Client: The target is gamma-glutamyl-gamma-aminobutyrate hydrolase: MTAKQPLIGVPACVRSMDQMPFHVVGDKYVRAVSLGAKGIPVVFPALGDLIPLAEMIDRLDGIMLTGSPSNVHPTRYGQTPTPEAEPHDEWRDETTLPLIELALEHGVPLFAICRGYQELNVALGGTLYPRVHELEGRLDHRAPKVENMDIKYGPRHSVDLTPGGELEKILGVRRIEINSLHWQAIDQVADRLAIEAIAPDGTYEAVSVKGASTFALGVQWHPEYKVRENPASLKMFEAFGDAARQRAEARAQGRLALAV

The starting design is a nanobody: QVQLVESGGGMVQPGGSLRLSCAASGFSLGSYNSSWVRRAPGKGPEWVSTISKDGGKASYADSVKGRFTISRDNAKNTLYLQMNSLKPEDTALYYCTAYPNSSKTESGIQNVYWGQGTQVTVSS

The two are predicted to dock like this:
């Protein structure tokens, strides 16, 4: 295999460490880009409009949006802030939400995970439930209260994959078992999104972008966790990597339509 | 031999009514919350309705609110969906689910059940 490795951008979260702000990405995500997608991960800071995002995406072959303990600010989907929706990361919101629109407009492969999946929906006009486990009659989608990370990220429940959908095409099956480590979930699905997976309680677990020219998928679970140890996770990252390689090839041949 | 089996689908004219049933076997439905999900031809799944294990709380998608009623009879181990004022847009495969009711997180794989579905067709 002699294809160039694609450059895959991973926008950071802003976290306080010793009373100082840091721009961070969880180790599992950058490893999943390298080991699963076979791409070069590039972490970049969550600086909102301080970064010319169109120039950034012209230099990238793919974008992966990570999970996070923080939540999208409720005003981004038309709701009043509540303590239940905390904590927030407004610098991340100012970065990833406009980045999504730019990536989709310019055909940049996009893989959105957990919080990133929720950002994908919000960016396109959808809404979120802030605490799914408090909705009457739903599964508890939060992580098991255990110290062992392999158990915490282990399979929790099945999801039904949309027949003929993008995820079924990637995985070759109609049902998979997923982990579950989230408080929030999609409420209204943005019109531009197709549902790719649903949990038995009606919680939407995966989406694709209608009419996208390339890979554009969001999932509510964590396929990045030890990506090579889960065949379904590996297939998703390989498909993402393949799309990113196609963009890298188009760039090398001078066929890439740039945003600026 | 654990399963959920739907029945009561069929062809009906616009404005008509149907009552779907979902019978559980091999487990007690009363230990679980349940939902109805539908899939229209060429479309992804759409959540329709959810009911708590004791039947005390129910919720509905906006597209069916006021027309559909979810209910359960735990003594008969059966879930129901009463569908009134049916529209062509309600044409879909309808399937039921059952899943744990828990306000706390438990480790391991949760026992969830999926039905196979019953077809509802609303047409002139």
């Amino acid at each position: 295999m002699t294809a160039k490795q694609p450059l895959i951008g991973v926008p950071a979260c802003v976290r306080s460490m010793d009373q100082m702000p840091f721009h961070v990405v969880g180790d599992k995500y950058v490893r999943a880009v390298s080991l699963g997608a076979k791409g070069i991960p590039v972490v970049f800071p969550a600086l909102g409009d301080l970064i010319p995002l169109a120039e950034m995406i012209d230099r990238l072959d793919g974008i992966m949006l990570t999970g996070s303990p923080s939540n999208v600010h409720p005003t981004r989907y038309g709701q009043t802030p509540t303590p239940e929706a905390e904590p927030h990361d407004e610098w991340r919101d100012e970065t990833t939400l406009p980045l999504i629109e730019l990536a989709l407009e310019h055909g940049v492969p996009l893989f959105a995970i957990c919080r990133g999946y929720q950002e994908l929906n919000v960016a396109l006009g959808g809404t979120l439930y802030p605490r799914v486990h408090e909705l009457e009659g739903r599964l508890d989608h939060r992580a098991p209260k255990v110290e062992n990370m392999d158990i915490k990220y282990g399979p929790r429940h099945s999801v039904d994959l949309t027949p003929g959908g993008e995820l079924e095409k990637i995985l070759g099956v109609r049902r998979i078992e997923i982990n579950s480590l989230h408080w929030q979930a999609i409420d209204q699905v943005a019109d531009r999104l197709a549902i790719e997976a649903i949990a038995p309680d009606g919680t939407y677990e995966a989406v694709s972008v209608k009419g996208a020219s390339t890979f554009a998928l969001g999932v509510q679970w964590h396929p990045e966790y030890k990506v090579r140890e889960n065949p379904a996770s590996l297939k998703m990252f390989e498909a993402f990597g393949d799309a990113a390689r196609q963009r890298a090839e188009a760039r090398a041949q001078g066929r890439l339509a740039l945003a600026v | 031999q654990v399963q959920l089996v739907e029945s009561g689908g069929g062809m009906v004219q616009p404005g008509g009514s149907l009552r779907l049933s979902c019978a559980a076997s091999g487990f007690s439905l009363g230990s679980y919350n349940s939902s109805w999900v539908r899939r229209a031809p060429g479309k992804g799944p759409e959540w329709v309705s959810t009911i708590s294990k004791d039947g005390g709380k129910a919720s509905y998608a906006d597209s069916v609110k006021g027309r559909f009623t979810i209910s359960r009879d735990n003594a008969k181990n059966t879930l129901y969906l009463q569908m009134n004022s049916l529209k062509p847009e309600d044409t879909a495969l309808y399937y039921c689910t059952a899943y744990p009711n828990s306000s706390k997180t438990e480790s391991g794989i949760q026992n969830v059940y999926w039905g196979q579905g019953t077809q509802v067709t609303v047409s002139s």

How does it sit?

Consultant: Its framework lies against the target's strands and nearby loops, with binder W114 contacting target S158, D160 and P200. CDR3 reaches target G137 to L139 and R156, while CDR1 and CDR2 meet target E136 and G137. Numbering is sequential along each chain; here, residues numbered above 124 are the target's. All structures and binding effects are computed, reflecting a prediction model's judgment of the interface rather than measurement.

Client: What does N33->S do in CDR1?

Consultant: The modelled interface deteriorates sharply. N33 rests against target G137, whereas the serine variant cannot be placed reliably, so there are no new contacts to interpret. The parent sequence, meaning the best design so far, stays as it is.

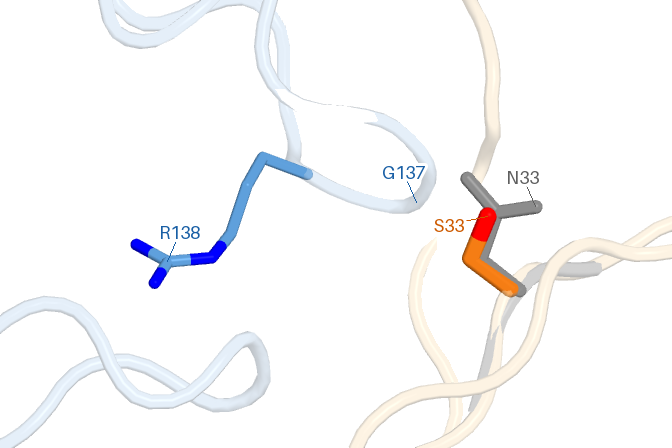
N33->S laid onto the earlier pose near target G137 and R138, with the old side chain gray, the new one orange and target residues blue. Only one of the repeated predictions is pictured each time, with dashes for its possible hydrogen bonds; the discussion ignores those that don't recur across predictions.

Client: And K104->D in CDR3?

Consultant: It is disfavored by the calculation. K104 grazes target D140 and R142, while aspartate holds no lasting contact. Binder S102 and T105 gain contacts with target D140, and S102 a backbone hydrogen bond with R138, but these do not compensate. Bringing negative charge near D140 may be the cost.

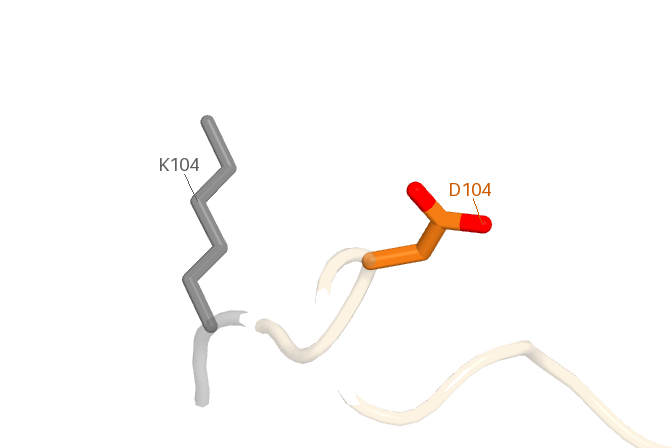
K104->D, with the old binder laid onto the new pose and no target residue close enough to draw.

Client: How about E106->S?

Consultant: Predicted affinity is about the same, so the parent sequence stands. Both residues hydrogen-bond to target R156 through their backbone, which probably explains why the side chain matters little.

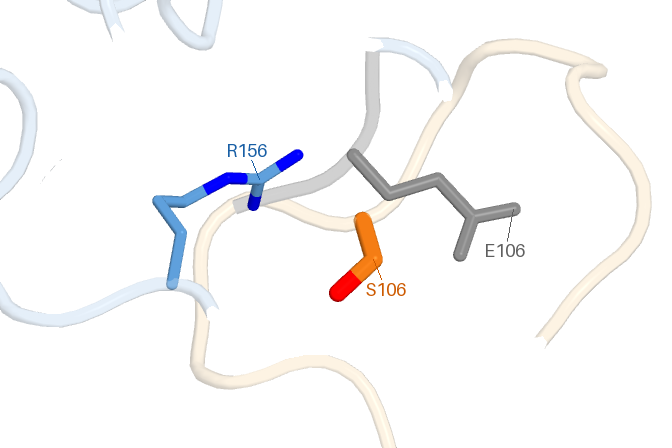
E106->S beside target R156.

Client: What happens with S52->K in CDR2?

Consultant: This substitution is expected to reduce affinity. S52 only brushes target E136; lysine lies against it and forms a salt bridge, but binder K57 loses its own contact with E136. The new lysine may simply displace an existing partner while crowding the site.

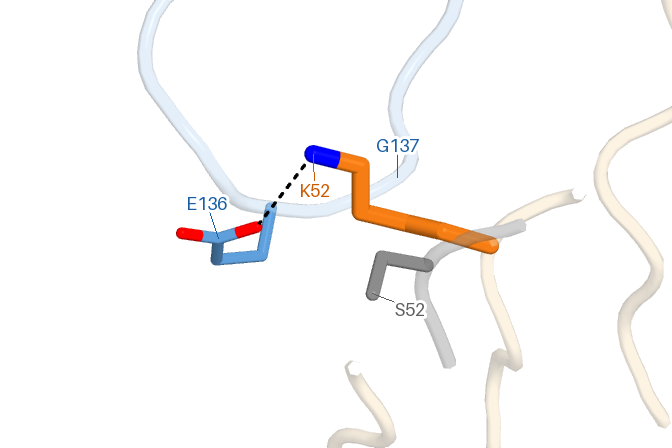
S52->K with target E136 and G137.

Client: Back in CDR3, what about G108->P?

Consultant: The calculation has no real preference, and glycine stays. Proline keeps the backbone hydrogen bond to target R156 and adds contacts with P144 and I151. Nearby, binder S107 takes over from E106 in bonding to R156, Q110 gains target L139, and I109 loses target P155. The gains and losses appear to cancel.

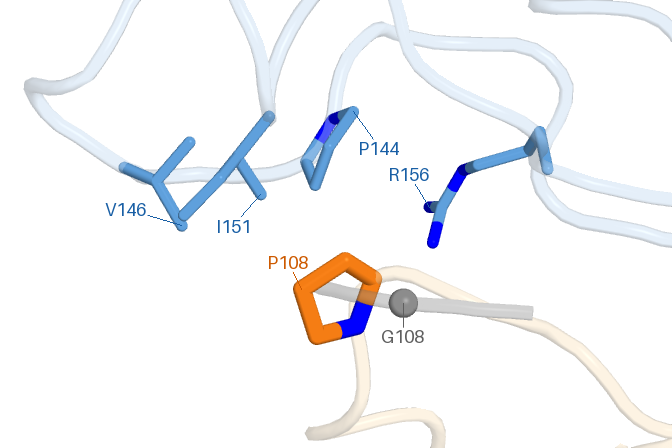
G108->P among target P144, V146, I151 and R156.

Client: How does S102->A fare?

Consultant: The modelled interface improves, and A102 enters the parent sequence. Serine and alanine both just skim target D140, and binder P100 loses its contact with target L139, so the contacts do not explain the gain.

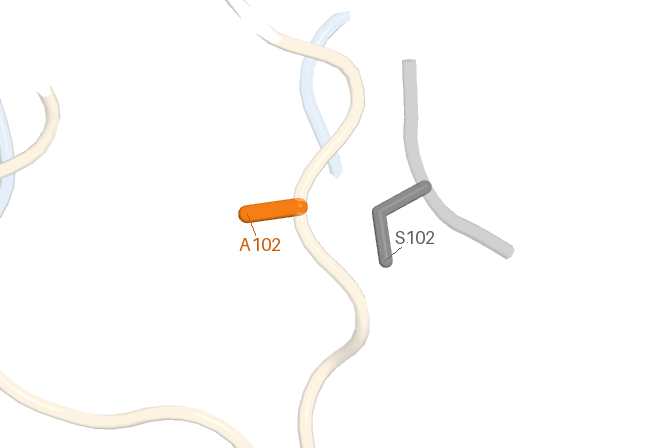
S102->A, with no target residue near enough to show.

Client: This step pairs S31->D in CDR1 with N111->D in CDR3. What follows?

Consultant: Together they are expected to enhance affinity, and both are carried forward. Neither position has a persistent target contact before or after, although binder P100 again rests on target L139. The added negative charge might act through loop shape or longer-range electrostatics, but neither substitution can be credited alone.

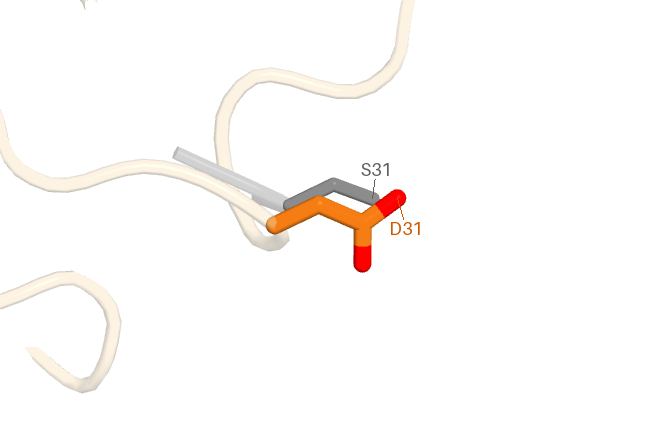
S31->D, with no target residue within drawing range.

Client: What does I109->V do?

Consultant: It leaves the modelled interface about as good as before and is not kept. Isoleucine touches target P155 and E177, while the shorter valine reaches only P155. That suggests the E177 contact contributes little.

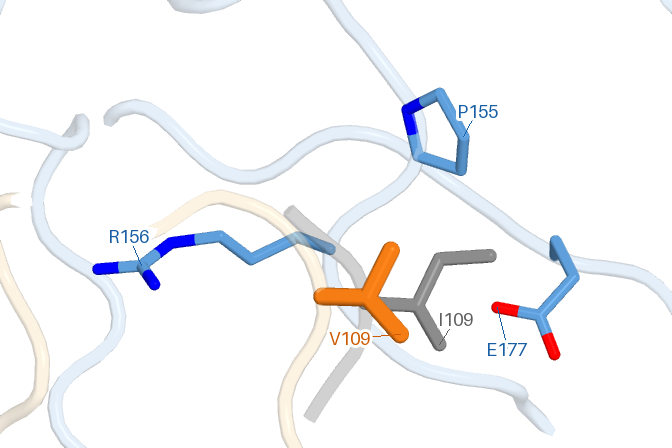
I109->V with target P155, R156 and E177.

Client: And S52->H?

Consultant: The calculation disfavors it. Serine's faint contact with target E136 gives way to an equally faint one between histidine and G137. Since lysine also loses ground here, the position may suit a small side chain.

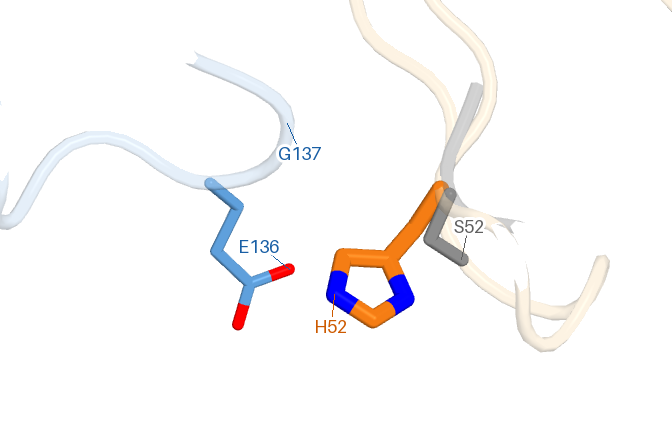
S52->H near target E136 and G137.

Client: What about G108->Q?

Consultant: The modelled interface deteriorates. Glycine's backbone hydrogen bond to target R156 disappears, and glutamine makes only glancing contact with P155 and R156. Proline keeps that bond at no cost, so backbone placement seems to matter more than having glycine itself.

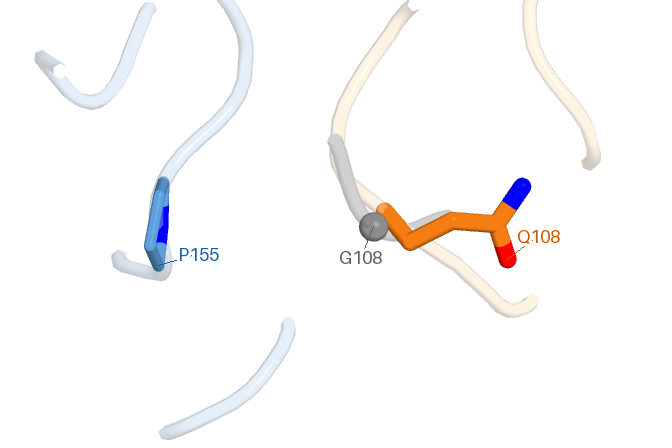
G108->Q beside target P155.

Client: How does A102->H compare?

Consultant: Expected affinity hardly moves, so alanine remains. In the current parent sequence, A102 sits against target D140. Histidine keeps that contact, adds L139 and hydrogen-bonds to R156, while binder T105 meets target K145. The extra contacts bring no computed advantage.

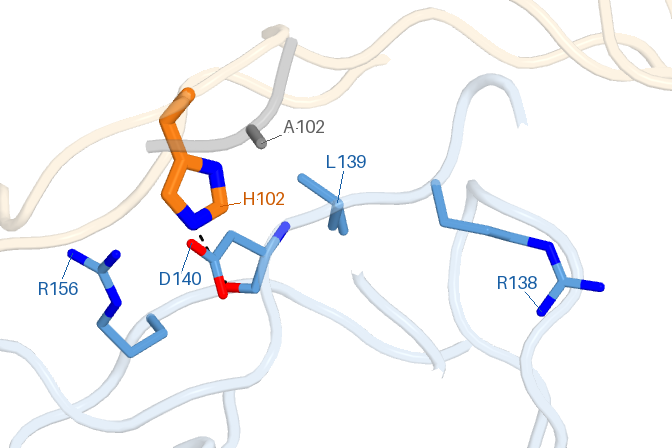
A102->H with target R138, L139, D140 and R156.

Client: And S107->T?

Consultant: This step is neutral in the calculation and is not retained. Serine lightly brushes target P144, V146, I151 and R156. Threonine, with its extra methyl group, settles against the hydrophobic I151, apparently too small a change to matter.

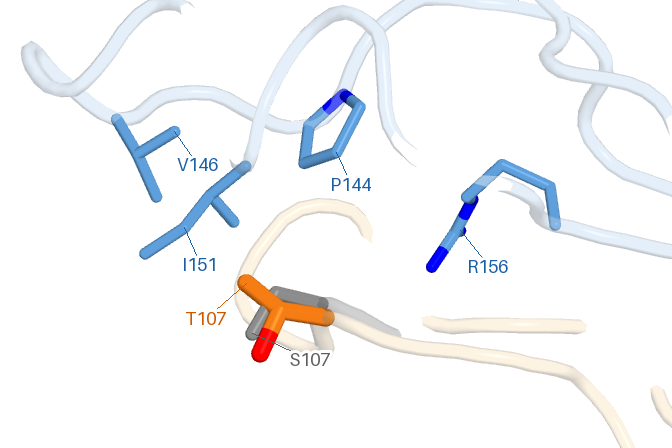
S107->T among target P144, V146, I151 and R156.

Client: What comes of N33->A together with I109->Y?

Consultant: Predicted affinity stays roughly level, and neither is adopted. Alanine loosens the contact with target G137. Tyrosine keeps target P155 and E177, adds R156 and hydrogen-bonds to E177. Elsewhere, binder V112 gains target L139 and A102 loses target D140.

A gain at 109 could mask a loss at 33, or both could be neutral. Asparagine at 33 is therefore not indispensable in every background, and serine's large penalty there remains unexplained.

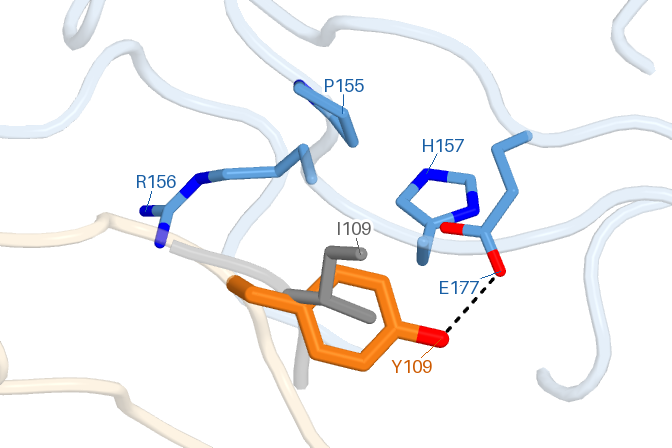
I109->Y with target P155, R156, H157 and E177.

Client: What does P100->T do?

Consultant: It is favored by the calculation and joins the parent sequence. Proline rests on target L139, which threonine hardly reaches. However, neighboring binder N101 now lies against L139 and hydrogen-bonds to the backbone of target D140, while A102 loses its D140 contact. Removing proline's rigid ring plausibly lets the loop bring N101 into place.

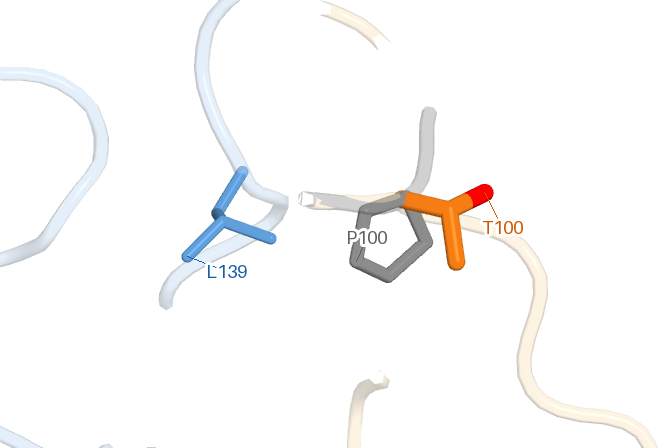
P100->T beside target L139.

Client: And Y99->F?

Consultant: Affinity is expected to fall, so tyrosine stays. Phenylalanine preserves the ring's contacts with target G137, R138, L139, P200 and D201, but the hydrogen bond to the G137 backbone is gone. Binder N33 also loses touch with G137. The hydroxyl probably helps hold this target loop against the nanobody.

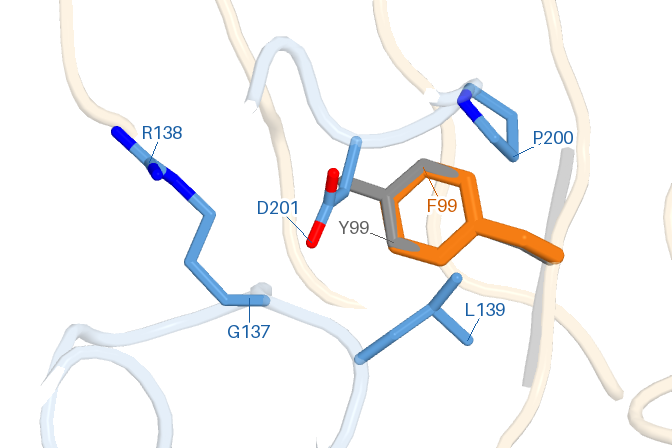
Y99->F with target G137, R138, L139, P200 and D201.

Client: Which design comes out best overall?

Consultant: The one carrying S31->D, P100->T, S102->A and N111->D: QVQLVESGGGMVQPGGSLRLSCAASGFSLGDYNSSWVRRAPGKGPEWVSTISKDGGKASYADSVKGRFTISRDNAKNTLYLQMNSLKPEDTALYYCTAYTNASKTESGIQDVYWGQGTQVTVSS

Its interface is confidently modelled, and the calculation favors it over the start by a wide margin.

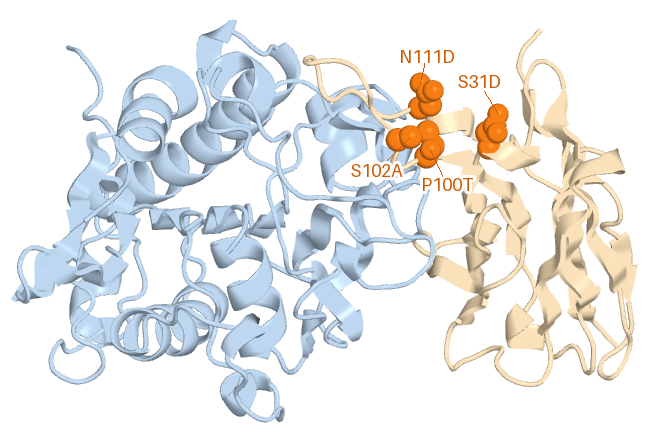
The whole final complex, with the target pale blue, the binder pale orange and side chains that differ from the start as orange spheres.

Client: So what does this target want from a binder?

Consultant: The predictions favor a design resting on both framework and CDR3. Hydrophobic binder V37 and P45 cover target I198, and W47 lies on target G202. Binder W114 spreads its large ring across target V159, A199 and P200 and hydrogen-bonds to S158. Target D160 takes a salt bridge from binder R39 and a hydrogen bond from Y95. No step varies these positions, so their importance is inferred from contacts alone.

In CDR3, the predictions favor tyrosine at 99, offering both a ring and a hydroxyl, and threonine over proline at 100, with N101 reaching the backbone of target D140. They also favor a loop whose backbone at 108 and 110 bonds to target R156. Alanine or histidine serves at 102, and the aspartates at 31 and 111 are favored as a pair despite lacking steady contacts. Positions 106, 107 and 109 tolerate the alternatives tried.

The calculation argues against serine at binder 33, bulky lysine or histidine at 52, phenylalanine at 99, aspartate at 104 and glutamine at 108. On this surface, it favors preserving hydrogen bonds that involve the backbone over simply adding side-chain contacts.